# Design review: a minibinder for the SUF system FeS assembly protein

The target was the SUF system FeS assembly protein, NifU family, from Cyanophyceae.

Target sequence: MNRQQQLILDHYKQPHHRGRTALVHRSHQGRTPYCGDIINLTIQLNASEEIIEDLQFEGNGCVICLASADLMAEAVRGKRVHEALQMVEQFRQMMQGQGKFPDYPQELAKLNSLQTITHPLRIKCANLAWYTLKAALSQPLADR

Starting binder: SEDETDEEVVKRLLLAFLSDDDDLLVRMLRRLRSRARLERVMRAAREFGFDARAIYEAGEARR

Folding the sequences together gives this model.
Amino acid sequence: MNRQQQLILDHYKQPHHRGRTALVHRSHQGRTPYCGDIINLTIQLNASEEIIEDLQFEGNGCVICLASADLMAEAVRGKRVHEALQMVEQFRQMMQGQGKFPDYPQELAKLNSLQTITHPLRIKCANLAWYTLKAALSQPLADR
Amino acid sequence: SEDETDEEVVKRLLLAFLSDDDDLLVRMLRRLRSRARLERVMRAAREFGFDARAIYEAGEARR
Repeated sequence: MNRQQQLILDHYKQPHHRGRTALVHRSHQGRTPYCGDIINLTIQLNASEEIIEDLQFEGNGCVICLASADLMAEAVRGKRVHEALQMVEQFRQMMQGQGKFPDYPQELAKLNSLQTITHPLRIKCANLAWYTLKAALSQPLADR
Repeated sequence: SEDETDEEVVKRLLLAFLSDDDDLLVRMLRRLRSRARLERVMRAAREFGFDARAIYEAGEARR
């Protein structure tokens, strides 16, 4: 098992961001109908709603889907909302063979492990969490 | 093999899954000579995040 495959397994077996955030400012459920993967994402924002203070996921899915969710949460935590949306597009492009994340810091470099996933159906598993994030961040806030 | 644990077998199956080599994964499952071991390995694969039974059944349907 190479290093990138082991990293994927480790984030599936011992996720750091599985759960629900203490406060839920945004949430969304993503699912893929063909393999039954489900991701429930909760997001805590700062007071100005510009920074992702925390995000957590729950769900059921394959090793690729759940590892991608944990790696995503690790990478976007603490980022500005617009930066996270840029990262969603960057990840989509990487999964299509266009570019990669920087080799530093570690939380960005670890996303590159998912470049080993090339089959279209498995690419959809890798993308689910990122689609779910885009949907959650693109929602208007509930009535205040 | 007879000397591998079920977990060691499942980790080799996982490598085939991550490499998108379903044909290899099916061949590896066919080599398990015991129905009981095949069932244990398929259950253990779910613990490692992939549905080896579905892949196996799809491969058998194509024979």

All structures and binding effects were predicted by computation, and none was measured.

## The binder's first helix

The first candidate changed binder Phe17 to Gln and was predicted to fall far short of its parent, the best design at that point. The Phe ring had packed against target Val63, Ile64 and Arg122, with a backbone hydrogen bond to Arg122, whereas the variant could not be placed reliably. A polar amide was probably a poor cover for this largely nonpolar patch.

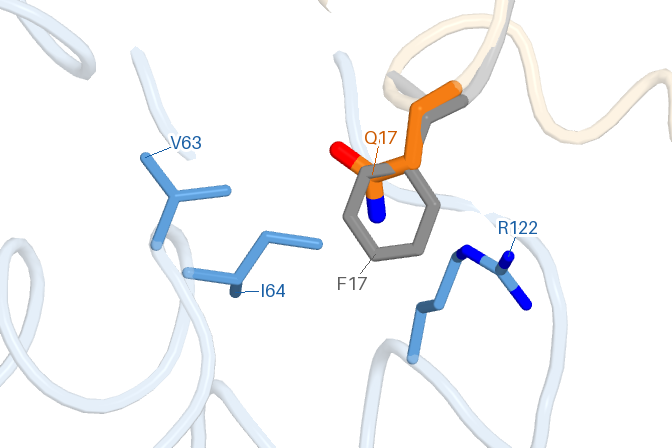
Binder Phe17 to Gln, overlaid on the parent's pose, with the old side chain gray, the new one orange, and target Val63, Ile64 and Arg122 blue. Throughout, dashed lines are the polar contacts of just the one model drawn; a bond that most other predictions lack is treated as absent in the text.

With Lys11 to Glu and Phe17 to Leu, the binder was expected to engage the target far less readily. No dependable pose emerged. Lys11 had only grazed target Met1, so loss of the aromatic ring was the likelier cause, although the charge reversal may have contributed.

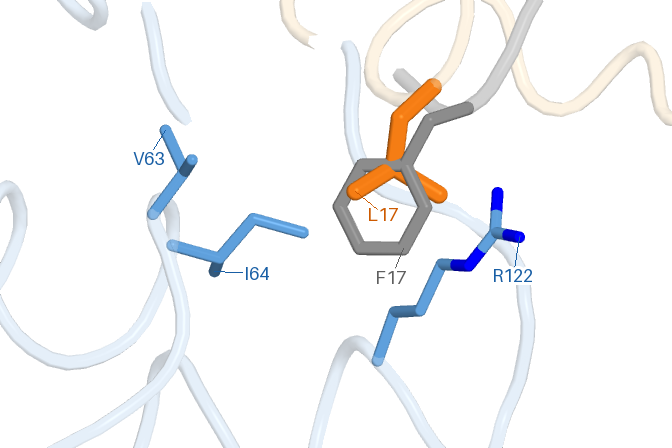
Binder Phe17 to Leu, with target Val63, Ile64 and Arg122.

The modelled grip of the Ser19 to Gln variant neither tightened nor loosened appreciably. Both side chains merely brushed target Gln5, so the extra length found no partner in this parent.

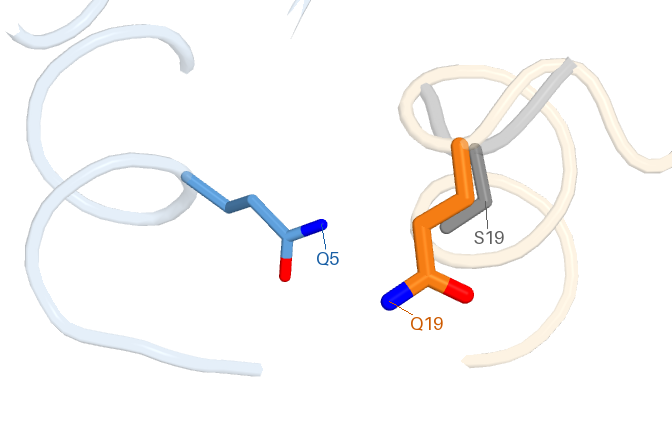
Binder Ser19 to Gln, with target Gln5.

For binder Leu14 to Asn, the predicted effect on affinity was strongly detrimental. Leu14 had rested against target Leu9, and the variant had no convincing placement. The shorter, polar Asn presumably could not sustain that hydrophobic contact.

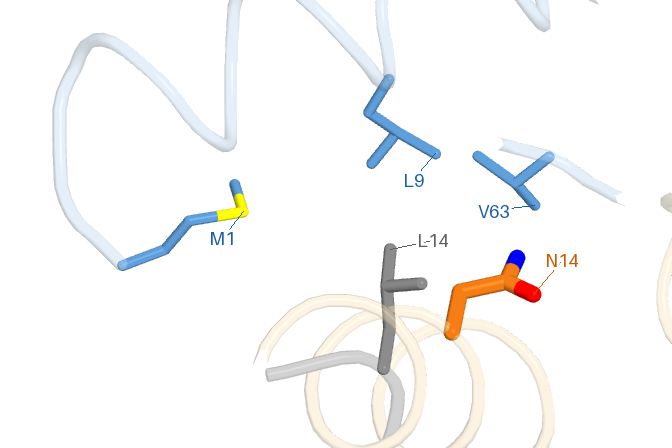
Binder Leu14 to Asn, with target Met1, Leu9 and Val63.

Leu14 to Gln with Ser19 to Ala, in the same binder helix, heavily disfavored computed binding. The pose was again uncertain. Ser19 had scarcely reached the target, which suggested that another amide facing target Leu9 was the problem, though the replacements were not separated.

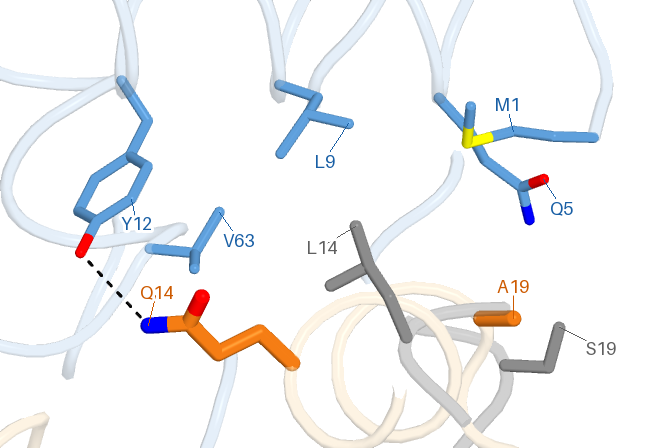
Binder Leu14 to Gln and Ser19 to Ala, with target Met1, Gln5, Leu9, Tyr12 and Val63.

## Around the target's N-terminal helix

When it included Leu15 to Pro and Phe48 to Tyr, the binder was predicted to outbind the parent, and both replacements were carried forward. Pro15 lay against target Met1 as Leu had, and Tyr48, in the binder's third helix, kept the packing on target Leu9 and Lys13. These unchanged contacts did not explain the gain.

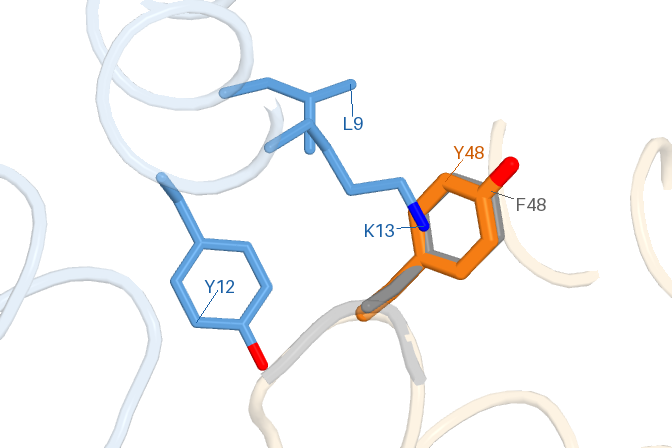
Binder Phe48 to Tyr, with target Leu9, Tyr12 and Lys13.

Given Leu18 to Glu and Asp22 to Asn, the binder was modelled as binding much less readily, and its position became unclear. Leu18 had packed against target Gln5 and Ile64, while Asp22 had formed a salt bridge with target Arg122. Either loss could have mattered, but burying a carboxylate beside Ile64 was probably costly.

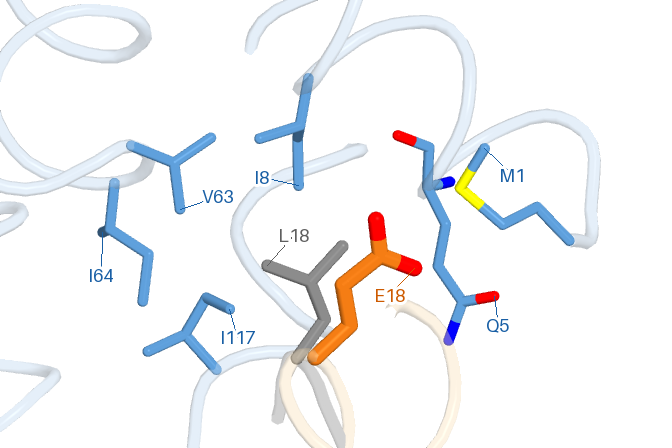
Binder Leu18 to Glu, overlaid on the parent's pose, with target Met1, Gln5, Ile8, Val63, Ile64 and Ile117.

The predicted hold of the variant combining Gly49 to Asn and Ile55 to Trp loosened sharply, leaving no trustworthy pose. The backbone of binder Gly49, in a loop, had hydrogen bonded to target Tyr12 and the Val63 backbone, while binder Ile55 had hardly met target Arg122. A side chain at 49 may have obstructed that close approach, or the bulky Trp may have disturbed the binder's fourth helix.

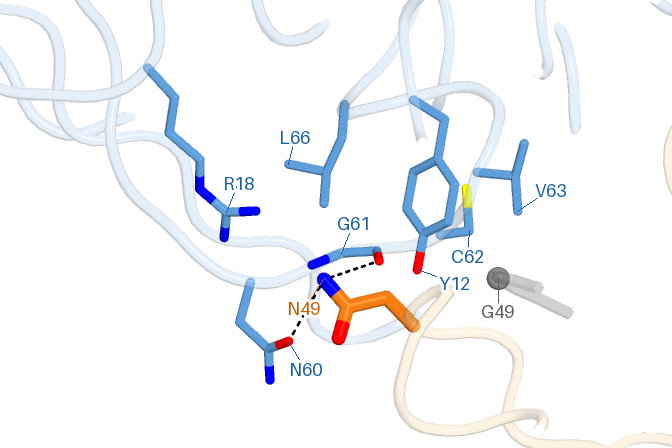
Binder Gly49 to Asn, with target residues including Tyr12, Cys62 and Val63.

## The target's His119 loop and its surroundings

Ser19 to Gln, made in the binder now carrying Pro15 and Tyr48, had a beneficial effect on predicted affinity and was kept. Where Ser had skimmed target Gln5, Gln hydrogen bonded to target Thr118 and the Thr116 backbone. Binder Pro15, Leu18 and Asp20 gained packing on target Gln5, Ile117 and Arg122, respectively, while Asp20 lost hydrogen bonds to target Thr118 and the His119 backbone. The same replacement had been neutral earlier, so its value apparently depended on the surrounding sequence.

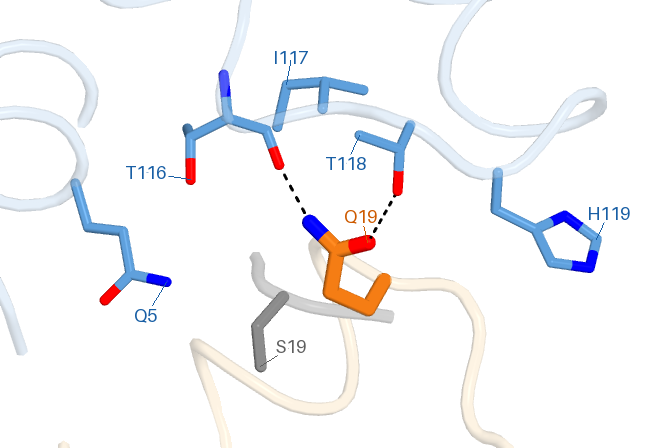
Binder Ser19 to Gln, with target Gln5, Thr116, Ile117, Thr118 and His119.

Leu18 to Asp on the binder's contact face strongly disfavored predicted binding. Leu18 had nestled among target Gln5, Ile64 and Ile117, and the variant found no reliable seat. Together with the earlier Glu result, this suggested that the site tolerated negative charge poorly.

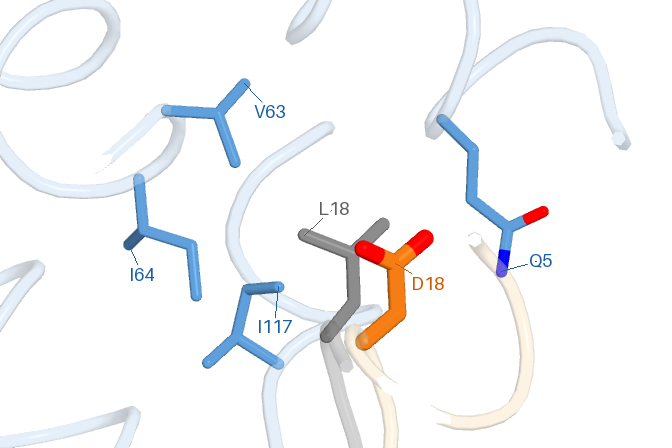
Binder Leu18 to Asp, overlaid on the parent's pose, with target Gln5, Val63, Ile64 and Ile117.

With Lys11 to Arg and Asp20 to Gly included, the binder was expected to outbind the parent by a wide margin, and it became the new parent. Arg11 packed against target Met1, which Lys had only grazed. Gly20 gave up Asp's hydrogen bond to target His119, its salt bridge to target Arg122 and its packing on both. Glycine may have relaxed the binder's loop or avoided the cost of burying a charge, but neither replacement was tested alone.

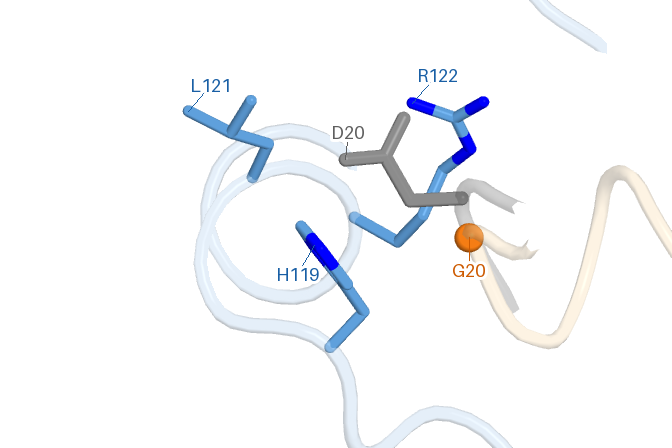
Binder Asp20 to Gly, with target His119, Leu121 and Arg122.

## The hydrophobic face and its periphery

Carrying Leu14 to Tyr and Pro15 to Ala, the binder was predicted to bind much as before, and the parent stayed. Tyr14 kept Leu's packing on target Met1 and Leu9, added Gln5 and Val63, and hydrogen bonded to the Gln5 and Leu9 backbones. Binder Ala15, however, lost Pro's packing on target Met1 and Gln5, and binder Tyr48 no longer packed against target Lys13. Gains and losses may have cancelled.

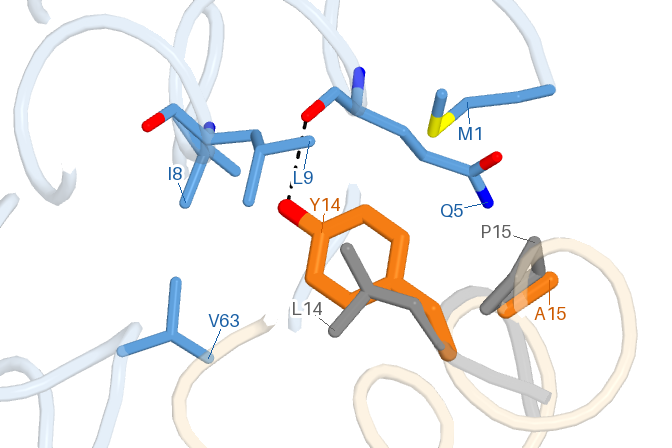
Binder Leu14 to Tyr and Pro15 to Ala, with target Met1, Gln5, Ile8, Leu9 and Val63.

The computed grip of the Tyr48 to Phe variant was about the same as the parent's, so Tyr remained. Either ring lay against target Leu9 and Lys13, although binder Arg11 lost its packing on target Met1. The hydroxyl seemed dispensable here, hinting that Pro15 had mattered more in their earlier joint gain.

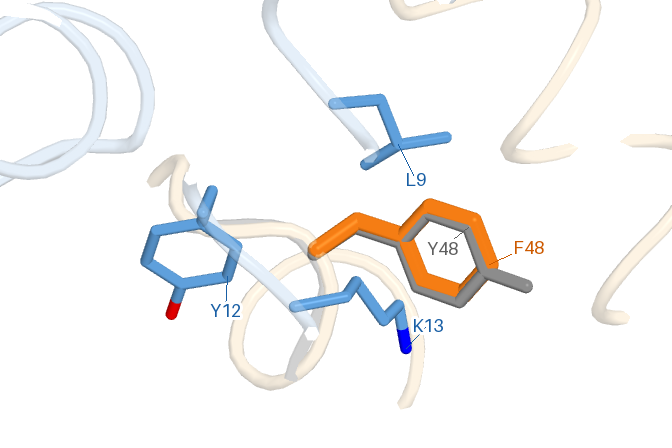
Binder Tyr48 to Phe, with target Leu9, Tyr12 and Lys13.

The expected effect on affinity of binder Phe17 to Tyr with Tyr48 to Glu was severely detrimental. Tyr17 preserved Phe's contacts with target Cys62, Val63, Ile64 and Arg122. Glu48 traded packing on target Leu9 and Lys13 for a salt bridge to Lys13, and binder Arg11 came away from target Met1. Losing the ring at 48 was a plausible cause, though a penalty for burying the new hydroxyl at 17 could not be excluded.

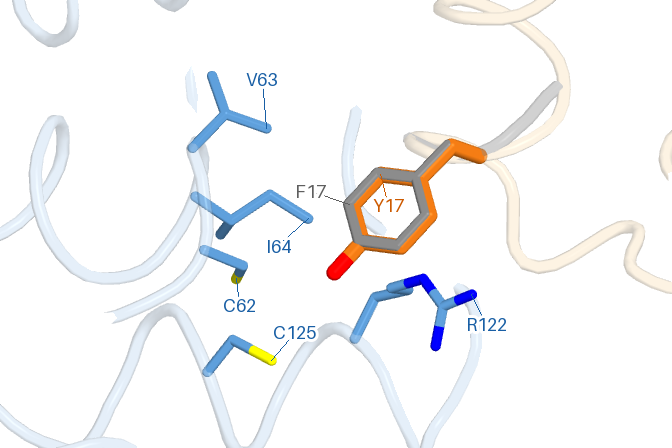
Binder Phe17 to Tyr, with target Cys62, Val63, Ile64, Arg122 and Cys125.

Asp22 to Asn with Glu47 to Asp in the binder had a roughly neutral influence on modelled binding, and neither was kept. Asn22 replaced the salt bridge to target Arg122 with a hydrogen bond. Asp47 made a backbone hydrogen bond to target Lys13, which Glu had scarcely reached, while binder Arg11 lost its Met1 packing on the target. This tolerance of Asn22 further implicated Glu18 in the earlier loss.

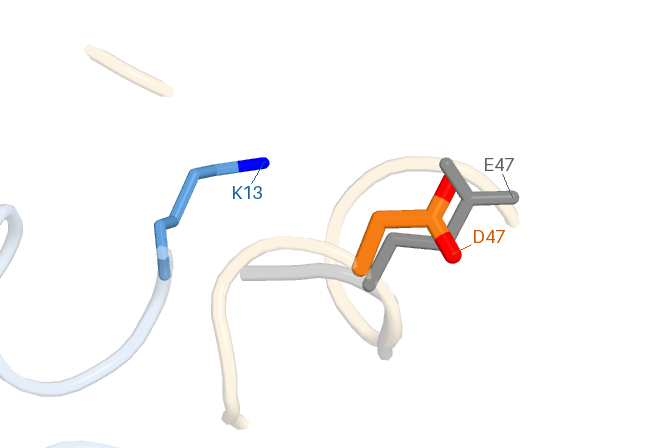
Binder Glu47 to Asp, with target Lys13.

With Gly59 to Ala, the binder was predicted to track the parent closely, and the parent was retained. Neither residue, in the binder's fourth helix, made lasting contact with the target. Packing between binder Arg11 and target Met1 again disappeared at no evident cost.

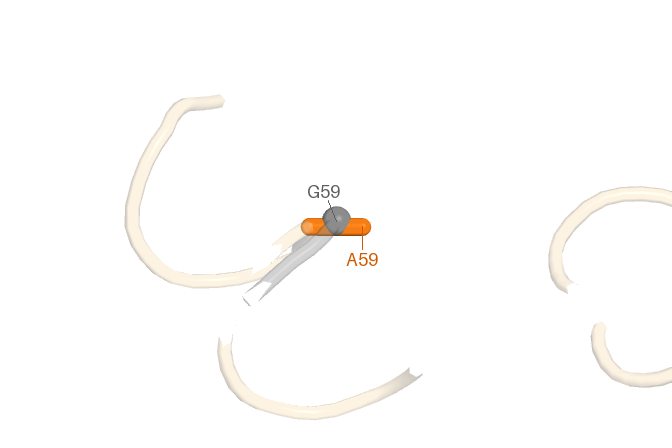
Binder Gly59 to Ala, with no target residue near enough to draw.

## The interface as a whole

The best design carried Lys11 to Arg, Leu15 to Pro, Ser19 to Gln, Asp20 to Gly and Phe48 to Tyr. It was predicted to bind far better than the start, with a confidently modelled interface.

Best design: SEDETDEEVVRRLLPAFLQGDDDLLVRMLRRLRSRARLERVMRAAREYGFDARAIYEAGEARR

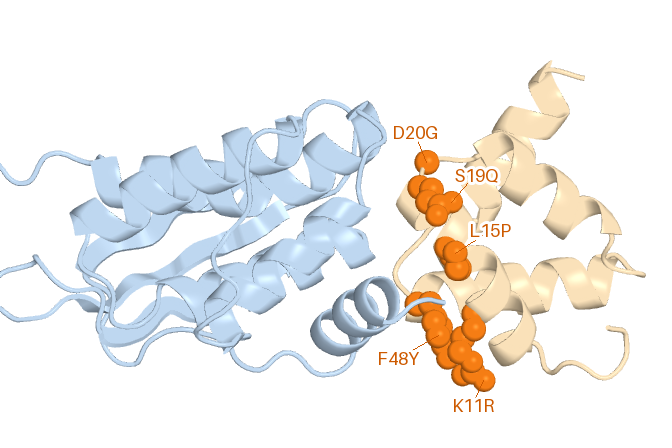
The whole final complex, with the target pale blue, the binder pale orange and side chains that differ from the start as orange spheres.

The predictions favored a hydrophobic binder face: Phe17 against target Cys62, Val63, Ile64 and Arg122, Leu18 against target Gln5, Ile64 and Ile117, and Leu or possibly Tyr at 14 against target Met1 and Leu9. They also favored Phe or Tyr at binder position 48, over target Leu9 and Lys13, followed by Gly49 with its backbone bonds to target Tyr12 and Val63.

Around that core, the preferred binder had Pro15, Gln19, and Arg11 together with Gly20, although the Arg11 contact was easily lost and the Gln19 hydrogen bonds were not among the final contacts. Binder position 22 appeared to accept Asp or Asn as a partner for target Arg122. The predictions argued against amides at binder positions 14 and 17 and acids at 18. On the weaker evidence of paired replacements, they also discouraged Leu at 17, Glu at 48 and Asn at 49.